The binder covered a largely hydrophobic, helical surface of protein jag from Anthocerotibacteraceae, where leucine, isoleucine, methionine and phenylalanine side chains lay among a few small polar ones. The binder was a nanobody (VHH), and the target sequence may represent a single domain of the protein. All structures and binding effects described here were computed, and none was measured.

Target sequence: MTDTATTTALEGQQWLERLLQLMDLNTRVLSQALAENHNWLEIDSQMLGPEASQALLGKDGIILDSLQFLVNTHLNLDTNIPECAYTVELLGYRAQRHKELLALAEQAIQAVRATGKEYVFEPLRSAERRQLHMMLSGEQELFTFSRGKEPDRYLVLSPKADPDKGSEDSDEAP

Starting nanobody: DVQLVESGGGLVQPGGSLRLSCAASESDSEEDFFAWYRQGPGEQRELVAVIFPDGKIYYADSVKGRFTISRDNAKNMVYLLMSNLRPEDTAVYYCNRGDNGPWGQGTQVTVSS

The two are predicted to dock like this:
Amino acid sequence: MTDTATTTALEGQQWLERLLQLMDLNTRVLSQALAENHNWLEIDSQMLGPEASQALLGKDGIILDSLQFLVNTHLNLDTNIPECAYTVELLGYRAQRHKELLALAEQAIQAVRATGKEYVFEPLRSAERRQLHMMLSGEQELFTFSRGKEPDRYLVLSPKADPDKGSEDSDEAP
Amino acid sequence: DVQLVESGGGLVQPGGSLRLSCAASESDSEEDFFAWYRQGPGEQRELVAVIFPDGKIYYADSVKGRFTISRDNAKNMVYLLMSNLRPEDTAVYYCNRGDNGPWGQGTQVTVSS
Repeated sequence: MTDTATTTALEGQQWLERLLQLMDLNTRVLSQALAENHNWLEIDSQMLGPEASQALLGKDGIILDSLQFLVNTHLNLDTNIPECAYTVELLGYRAQRHKELLALAEQAIQAVRATGKEYVFEPLRSAERRQLHMMLSGEQELFTFSRGKEPDRYLVLSPKADPDKGSEDSDEAP
Repeated sequence: DVQLVESGGGLVQPGGSLRLSCAASESDSEEDFFAWYRQGPGEQRELVAVIFPDGKIYYADSVKGRFTISRDNAKNMVYLLMSNLRPEDTAVYYCNRGDNGPWGQGTQVTVSS
């Protein structure tokens, strides 16, 4: 007997498979309900092969993110059904990128604590700057803020509050 | 939250052409995809075409070679050029983007002899 969580996971799987067929990509999607309102959809990279998998990821995961937005947009059209979040994964990209961002955060913390000087992260997409900001928000006596304007906007980790102070406004997401 | 407004629909004979337009109230993000959907009488809404952030374009098999999606970022416009229209293309057409904004009202396309 399928419940609501299992049913929405299957609907997500089926719809993503149709979308991939639209893109001339013959593969399967593995679905799993992670929580009542959160489904995991994993694209089978073995059936795709390495070139199609890399193309479907896109630079910095941007195509995979687009697929995820399409899935979430389409499968939440019916407001009579509780909203469900879908995470779309390929090649372990999201898990690996999360680990990479954690390592970058730890590296920055160590650098600031050792030198007492601010650390400027390499250019990152705004979503990744936001993730790093959240990862770093628990560090005592360290401050995160962004400088510059897109596309040259950078995340900074500093032992001092932003010297470019304007007001007591809450920290701005990157 | 970008509001999308579709236009350009109408009544056309089989074999005819129409250009649908999708106006965004604001968009300067190169990270967004844009998509056209349609919903025929008694049918589920279906994806017709998508243009991804890297510029790659994909079409439903039923419209390949006949429909062309494009975008003009300077004007915040997305278009769907429909050629060689068939009665089965009759539907309300909707555009959407990668930021969960609300759907527009759509634009009706009717293809009849």

Residues are numbered sequentially along each chain, without an antibody numbering scheme. In the starting model, the nanobody's CDR2 lay against target Met23 and the helical stretch from Ile62 to Leu70. CDR1 met the same stretch, while CDR3 and the framework reached target Thr73 and Leu77. Each trial was compared with the parent sequence, meaning the best design up to that point.

## Trial 1: F52Y

F52Y was predicted to be a heavy loss for binding. In the parent sequence, CDR2 residue Phe52 sat among target Met23, Ile63, Ser66, Leu67 and Leu70, but the tyrosine variant could not be placed reliably on the target. The added hydroxyl may have been too bulky or too polar for this mostly hydrophobic site. Phe52 stayed.

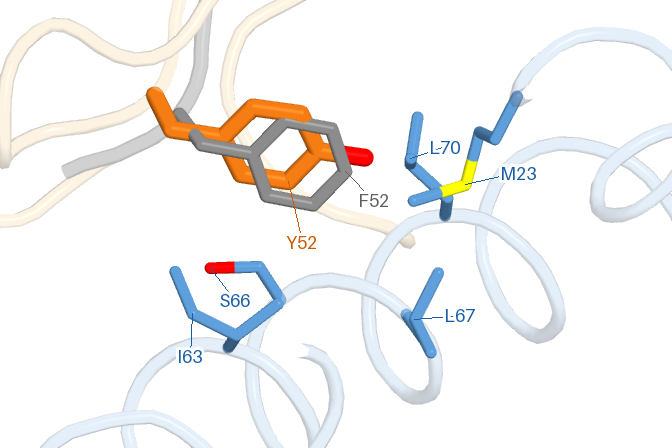
F52Y laid onto the earlier design's pose, with the old side chain in gray, the new one in orange, and target Met23, Ile63, Ser66, Leu67 and Leu70 in blue. These views use one predicted model apiece and draw its polar contacts as dashes; the description keeps to bonds found in a majority of the models.

## Trial 2: F52I

Grafting F52I onto the parent sequence greatly loosened its predicted grip, and again no dependable pose emerged. Isoleucine is hydrophobic, but it is smaller than phenylalanine and branches near the backbone. Together with the tyrosine result, this suggested that the site needed the shape of a plain aromatic ring as well as its nonpolar character. The mutation was dropped.

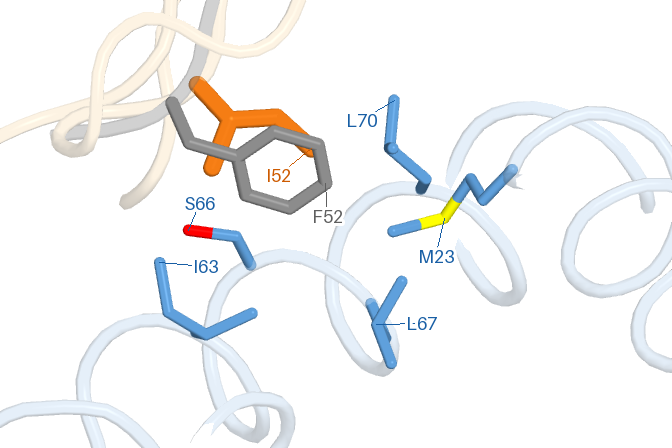
F52I with target Met23, Ile63, Ser66, Leu67 and Leu70.

## Trial 3: G98R

The G98R variant was about equal to the parent sequence in predicted binding. Gly98 in CDR3 only grazed target Phe69, whereas arginine lay against it. The fuller contact brought no evident benefit, and glycine was retained.

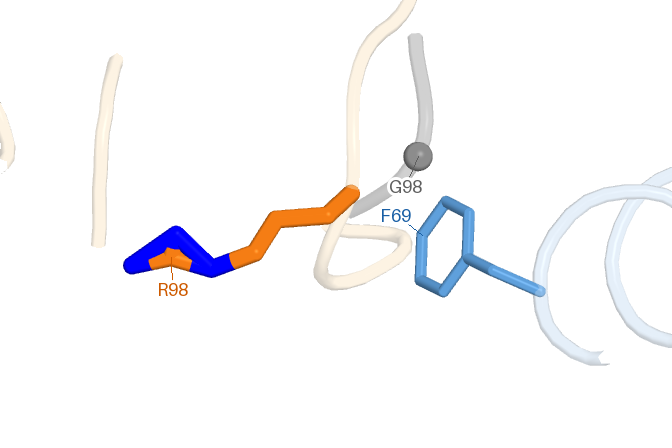
G98R with target Phe69.

## Trial 4: Y58R

Following Y58R, the nanobody was predicted to bind far more weakly. Tyr58 in CDR2 had rested on target Met23, and the arginine variant had no trustworthy pose. A charged group was probably a poor match for this nonpolar part of the target, which offered little to repay its loss of surrounding water. The parent sequence stood.

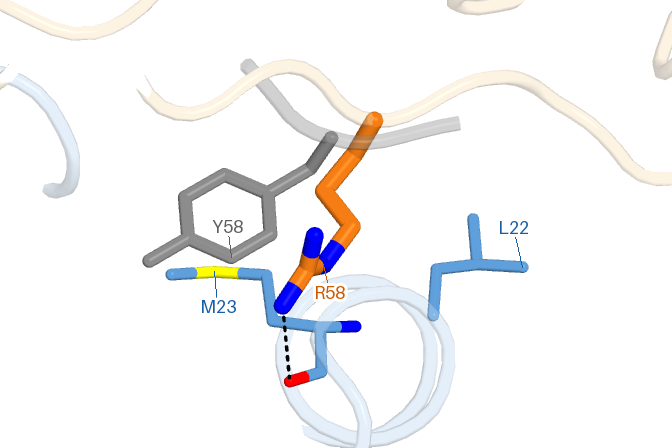
Y58R with target Leu22 and Met23.

## Trial 5: D99T

Given D99T, the nanobody was expected to bind better. Asp99 in CDR3 had no lasting contact with the target, and threonine only brushed target Phe69, so the contacts did little to explain the gain. Removing a charge near the aromatic ring may have helped, as may a change in the loop's preferred shape. This variant became the parent sequence.

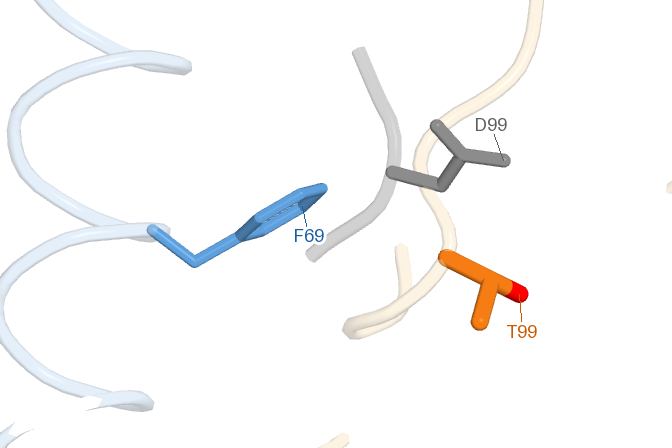
D99T with target Phe69.

## Trial 6: Y58M

Y58M counted as a win for predicted binding. Where tyrosine had rested on target Met23 alone, methionine also reached Leu19 and Leu22. Its flexible, nonpolar chain probably followed this hydrophobic patch more closely than a rigid ring could. Elsewhere on the binder, Leu47 gained contact with target Leu70, and Lys56 formed a hydrogen bond to the backbone of target Ala55. Y58M was carried forward alongside D99T.

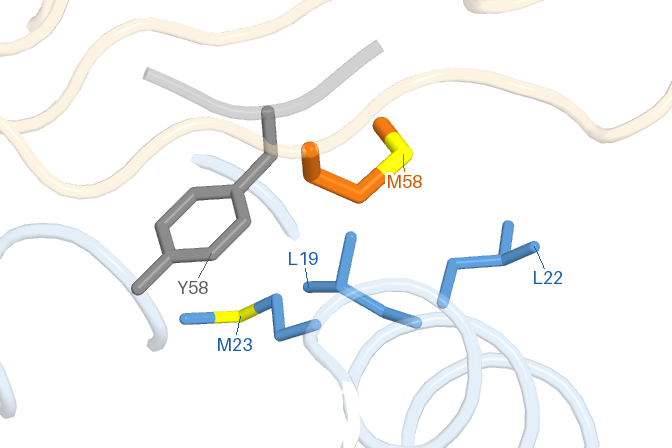
Y58M with target Leu19, Leu22 and Met23.

## Trial 7: R97N

Introducing R97N left the modelled grip essentially unchanged. Arg97 in CDR3 had made only glancing contact with target Phe69, and asparagine made no steady contact at all. Neither that touch nor the positive charge seemed to matter much. Arg97 remained.

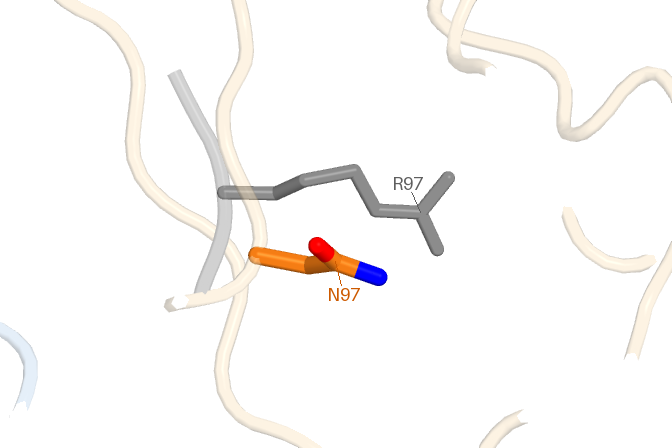
R97N, with no target residue close enough to be drawn.

## Trial 8: M58R

The M58R variant was predicted to be a much weaker binder than the parent sequence. Methionine had nestled against target Leu19, Leu22 and Met23, while arginine once more left the complex without a reliable pose. Both side chains are long and flexible, so the charged tip was the likely problem on this patch. Met58 was kept.

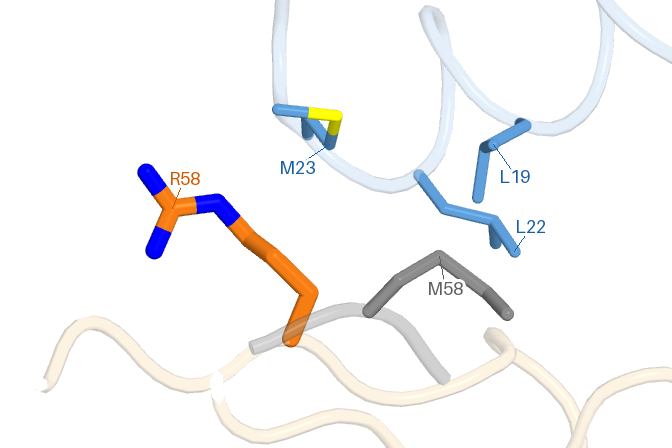
M58R with target Leu19, Leu22 and Met23.

## Trial 9: D54Y

After D54Y, computed binding was weaker. Asp54 in CDR2 had sat against target Ile63, whereas tyrosine only skimmed Ile62. Binder Phe52 also lost Ile63, and binder Leu47 lost target Leu70. Binder Lys56 exchanged its hydrogen bond to target Ala55 for contact with Met23. The substitution appeared to unsettle the seating of CDR2, and it was not adopted.

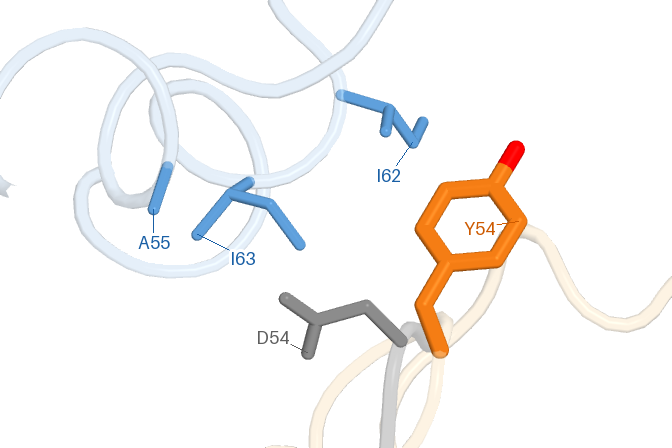
D54Y with target Ala55, Ile62 and Ile63.

## Trial 10: F33L

With F33L, the nanobody was expected to bind the target better. Leucine at this CDR1 position met the same target residues as phenylalanine: Ser66, Phe69 and Leu70. The differences lay elsewhere, as binder Tyr37 gained contact with target Thr73 and binder Asn96 with target Phe69, while Lys56 lost its hydrogen bond to target Ala55. The smaller hydrophobic side chain may have let its neighbors settle closer to the helix. F33L joined D99T/Y58M in the parent sequence.

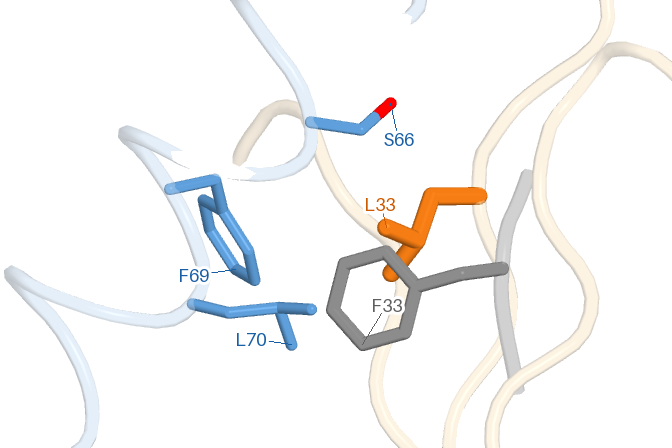
F33L with target Ser66, Phe69 and Leu70.

## Trial 11: G98Y

G98Y came out neutral for predicted binding. Tyrosine replaced glycine's faint touch on target Phe69 with packing against both Asp65 and Phe69. Binder Asp61 gained a salt bridge with target Arg18, but binder Asn96 lost Phe69. These changes may have offset one another, and the mutation was not kept.

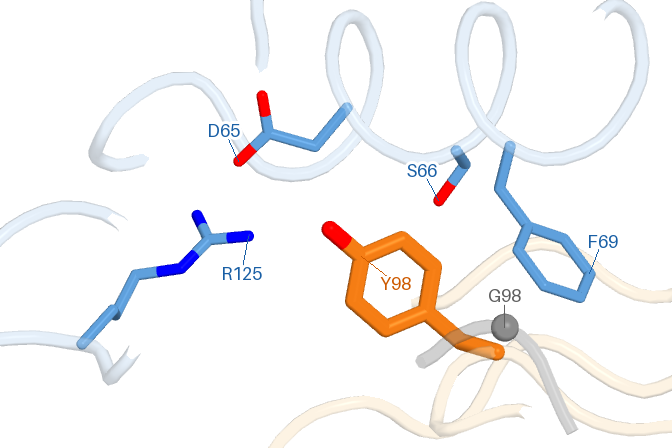
G98Y with target Asp65, Ser66, Phe69 and Arg125.

## Trial 12: E30T

Adding E30T to the parent sequence made little difference to its predicted grip. Neither glutamate nor threonine at this CDR1 position held a steady contact with the target, which was consistent with the lack of effect. Glu30 stayed.

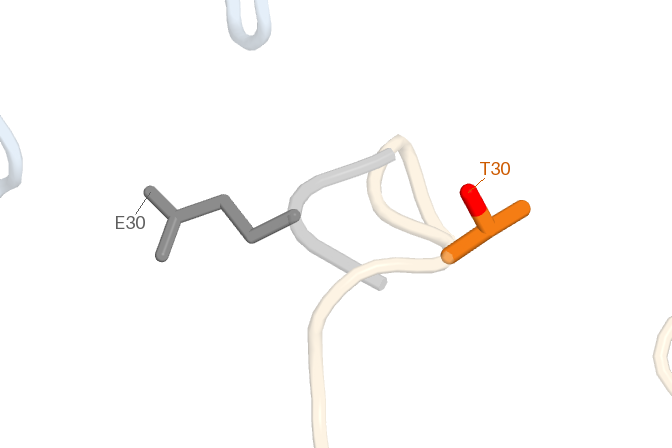
E30T, with the old binder laid onto the new pose and no target residue close enough to be drawn.

## Trial 13: S29N

The S29N variant roughly matched the parent sequence in modelled binding. It swapped one small polar CDR1 side chain for another, and neither engaged the target consistently. Ser29 was retained.

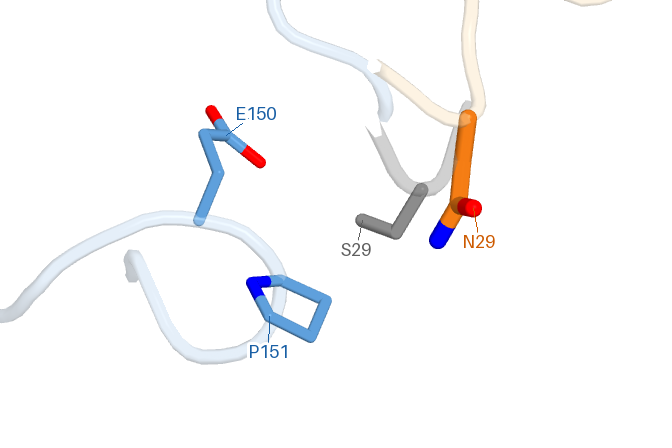
S29N with target Glu150 and Pro151.

## Trial 14: G98A

Following G98A, the nanobody was predicted to bind about as strongly as before. Alanine pressed on target Phe69, which glycine had only grazed. As with tyrosine, binder Asn96 lost Phe69 and binder Asp61 gained the salt bridge with target Arg18. Small, aromatic and charged replacements had all reached Phe69 without benefit, suggesting that this position was tolerant but contributed little. Glycine remained.

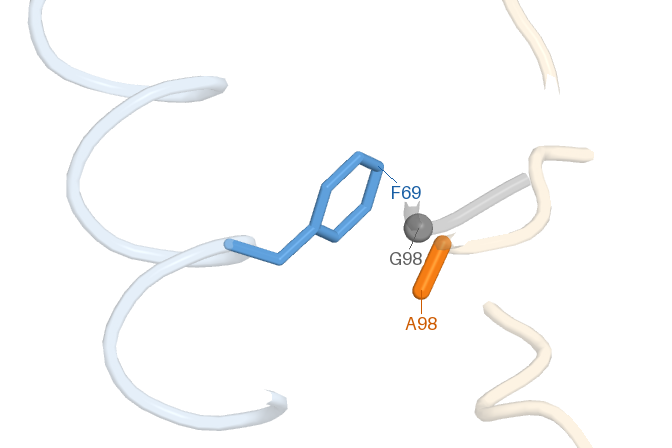
G98A with target Phe69.

## Trial 15: E30Q

Given E30Q, the nanobody was expected to bind much as it already did. Glutamine removed the charge while keeping nearly the same shape, and like glutamate it had no persistent target contact. As with threonine, the charge seemed dispensable. The parent sequence was unchanged.

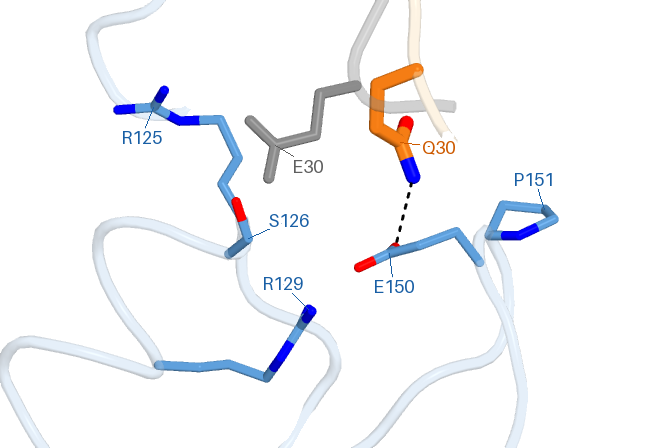
E30Q with target Arg125, Ser126, Arg129, Glu150 and Pro151.

## Trial 16: D54V

D54V was a loss for predicted binding. Valine made only marginal contact with target Ile63, against which aspartate had packed. With both valine and tyrosine faring worse, a hydrophobic neighbor on the target was evidently not reason enough for a more hydrophobic side chain. Aspartate often stabilizes tight turns and may have shaped CDR2 here, although the contacts did not establish this. Asp54 was kept.

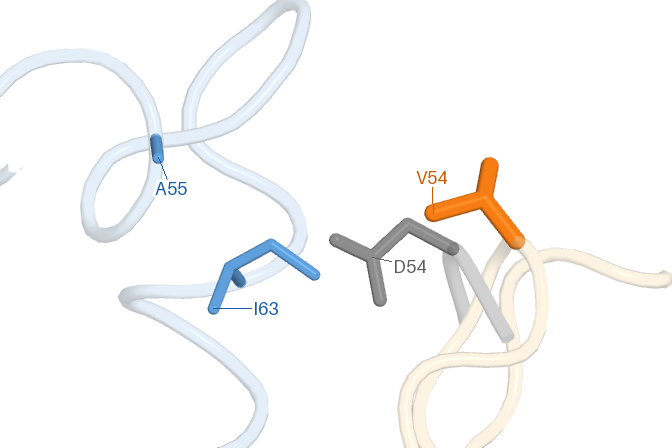
D54V with target Ala55 and Ile63.

## Trial 17: P53S

Placing P53S in the parent sequence left its computed grip about the same. Pro53 in CDR2 had lain against target Ile62 and Ile63, and serine touched them only lightly. Meanwhile, binder Glu30 met target Arg125, Lys56 regained its hydrogen bond to the backbone of target Ala55, and Asp61 formed the salt bridge with target Arg18. These gains may have made up for the reduced packing. The mutation was not carried forward.

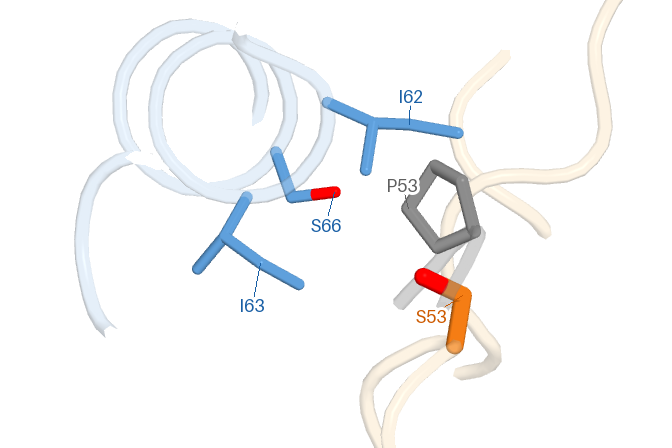
P53S with target Ile62, Ile63 and Ser66.

## The final design

The best design overall was F33L/Y58M/D99T, from trial 10. It was predicted to bind far better than the starting nanobody, and its interface was modelled with confidence.

Final nanobody: DVQLVESGGGLVQPGGSLRLSCAASESDSEEDLFAWYRQGPGEQRELVAVIFPDGKIMYADSVKGRFTISRDNAKNMVYLLMSNLRPEDTAVYYCNRGTNGPWGQGTQVTVSS

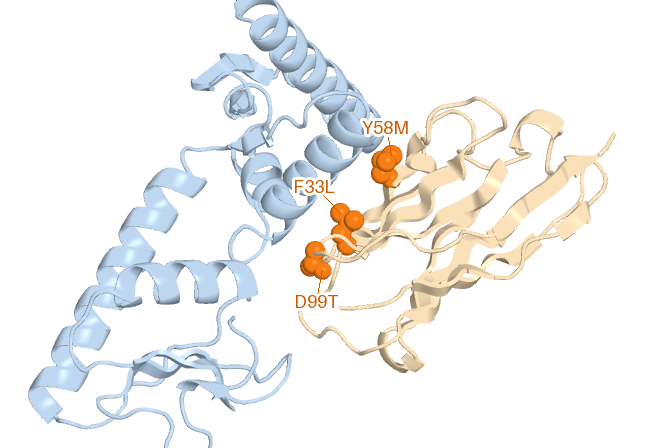
The whole final complex, with the target in pale blue, the binder in pale orange, and side chains that differ from the start as orange spheres.

## What the target wants from a binder

The predictions favored closely fitted nonpolar side chains on the target's helices. At binder position 52 they favored phenylalanine, set among target Met23, Ile63, Ser66, Leu67 and Leu70. Position 58 did best with a flexible, uncharged methionine across target Leu19, Leu22 and Met23. At position 33, leucine suited target Ser66, Phe69 and Leu70 better than the larger phenylalanine. Aspartate was preferred at 54, beside target Ile63, and threonine at 99, for reasons the contacts left unclear.

Other binder residues completed the modelled interface, although their preferences went untested. Leu47 met target Trp15 and Leu70, Val50 met Leu70, and Asn96 met Phe69. Binder Tyr37 and Trp103 lay on target Thr73, Arg45 on Leu77, and Asp61 on Leu22.

The predictions argued most strongly against tyrosine or isoleucine at 52 and arginine at 58, and also against tyrosine or valine at 54. The substitutions tried at 29, 30, 53, 97 and 98 made little predicted difference even when they added contacts, so the fit on the hydrophobic helices appeared to matter more than extra touches around them.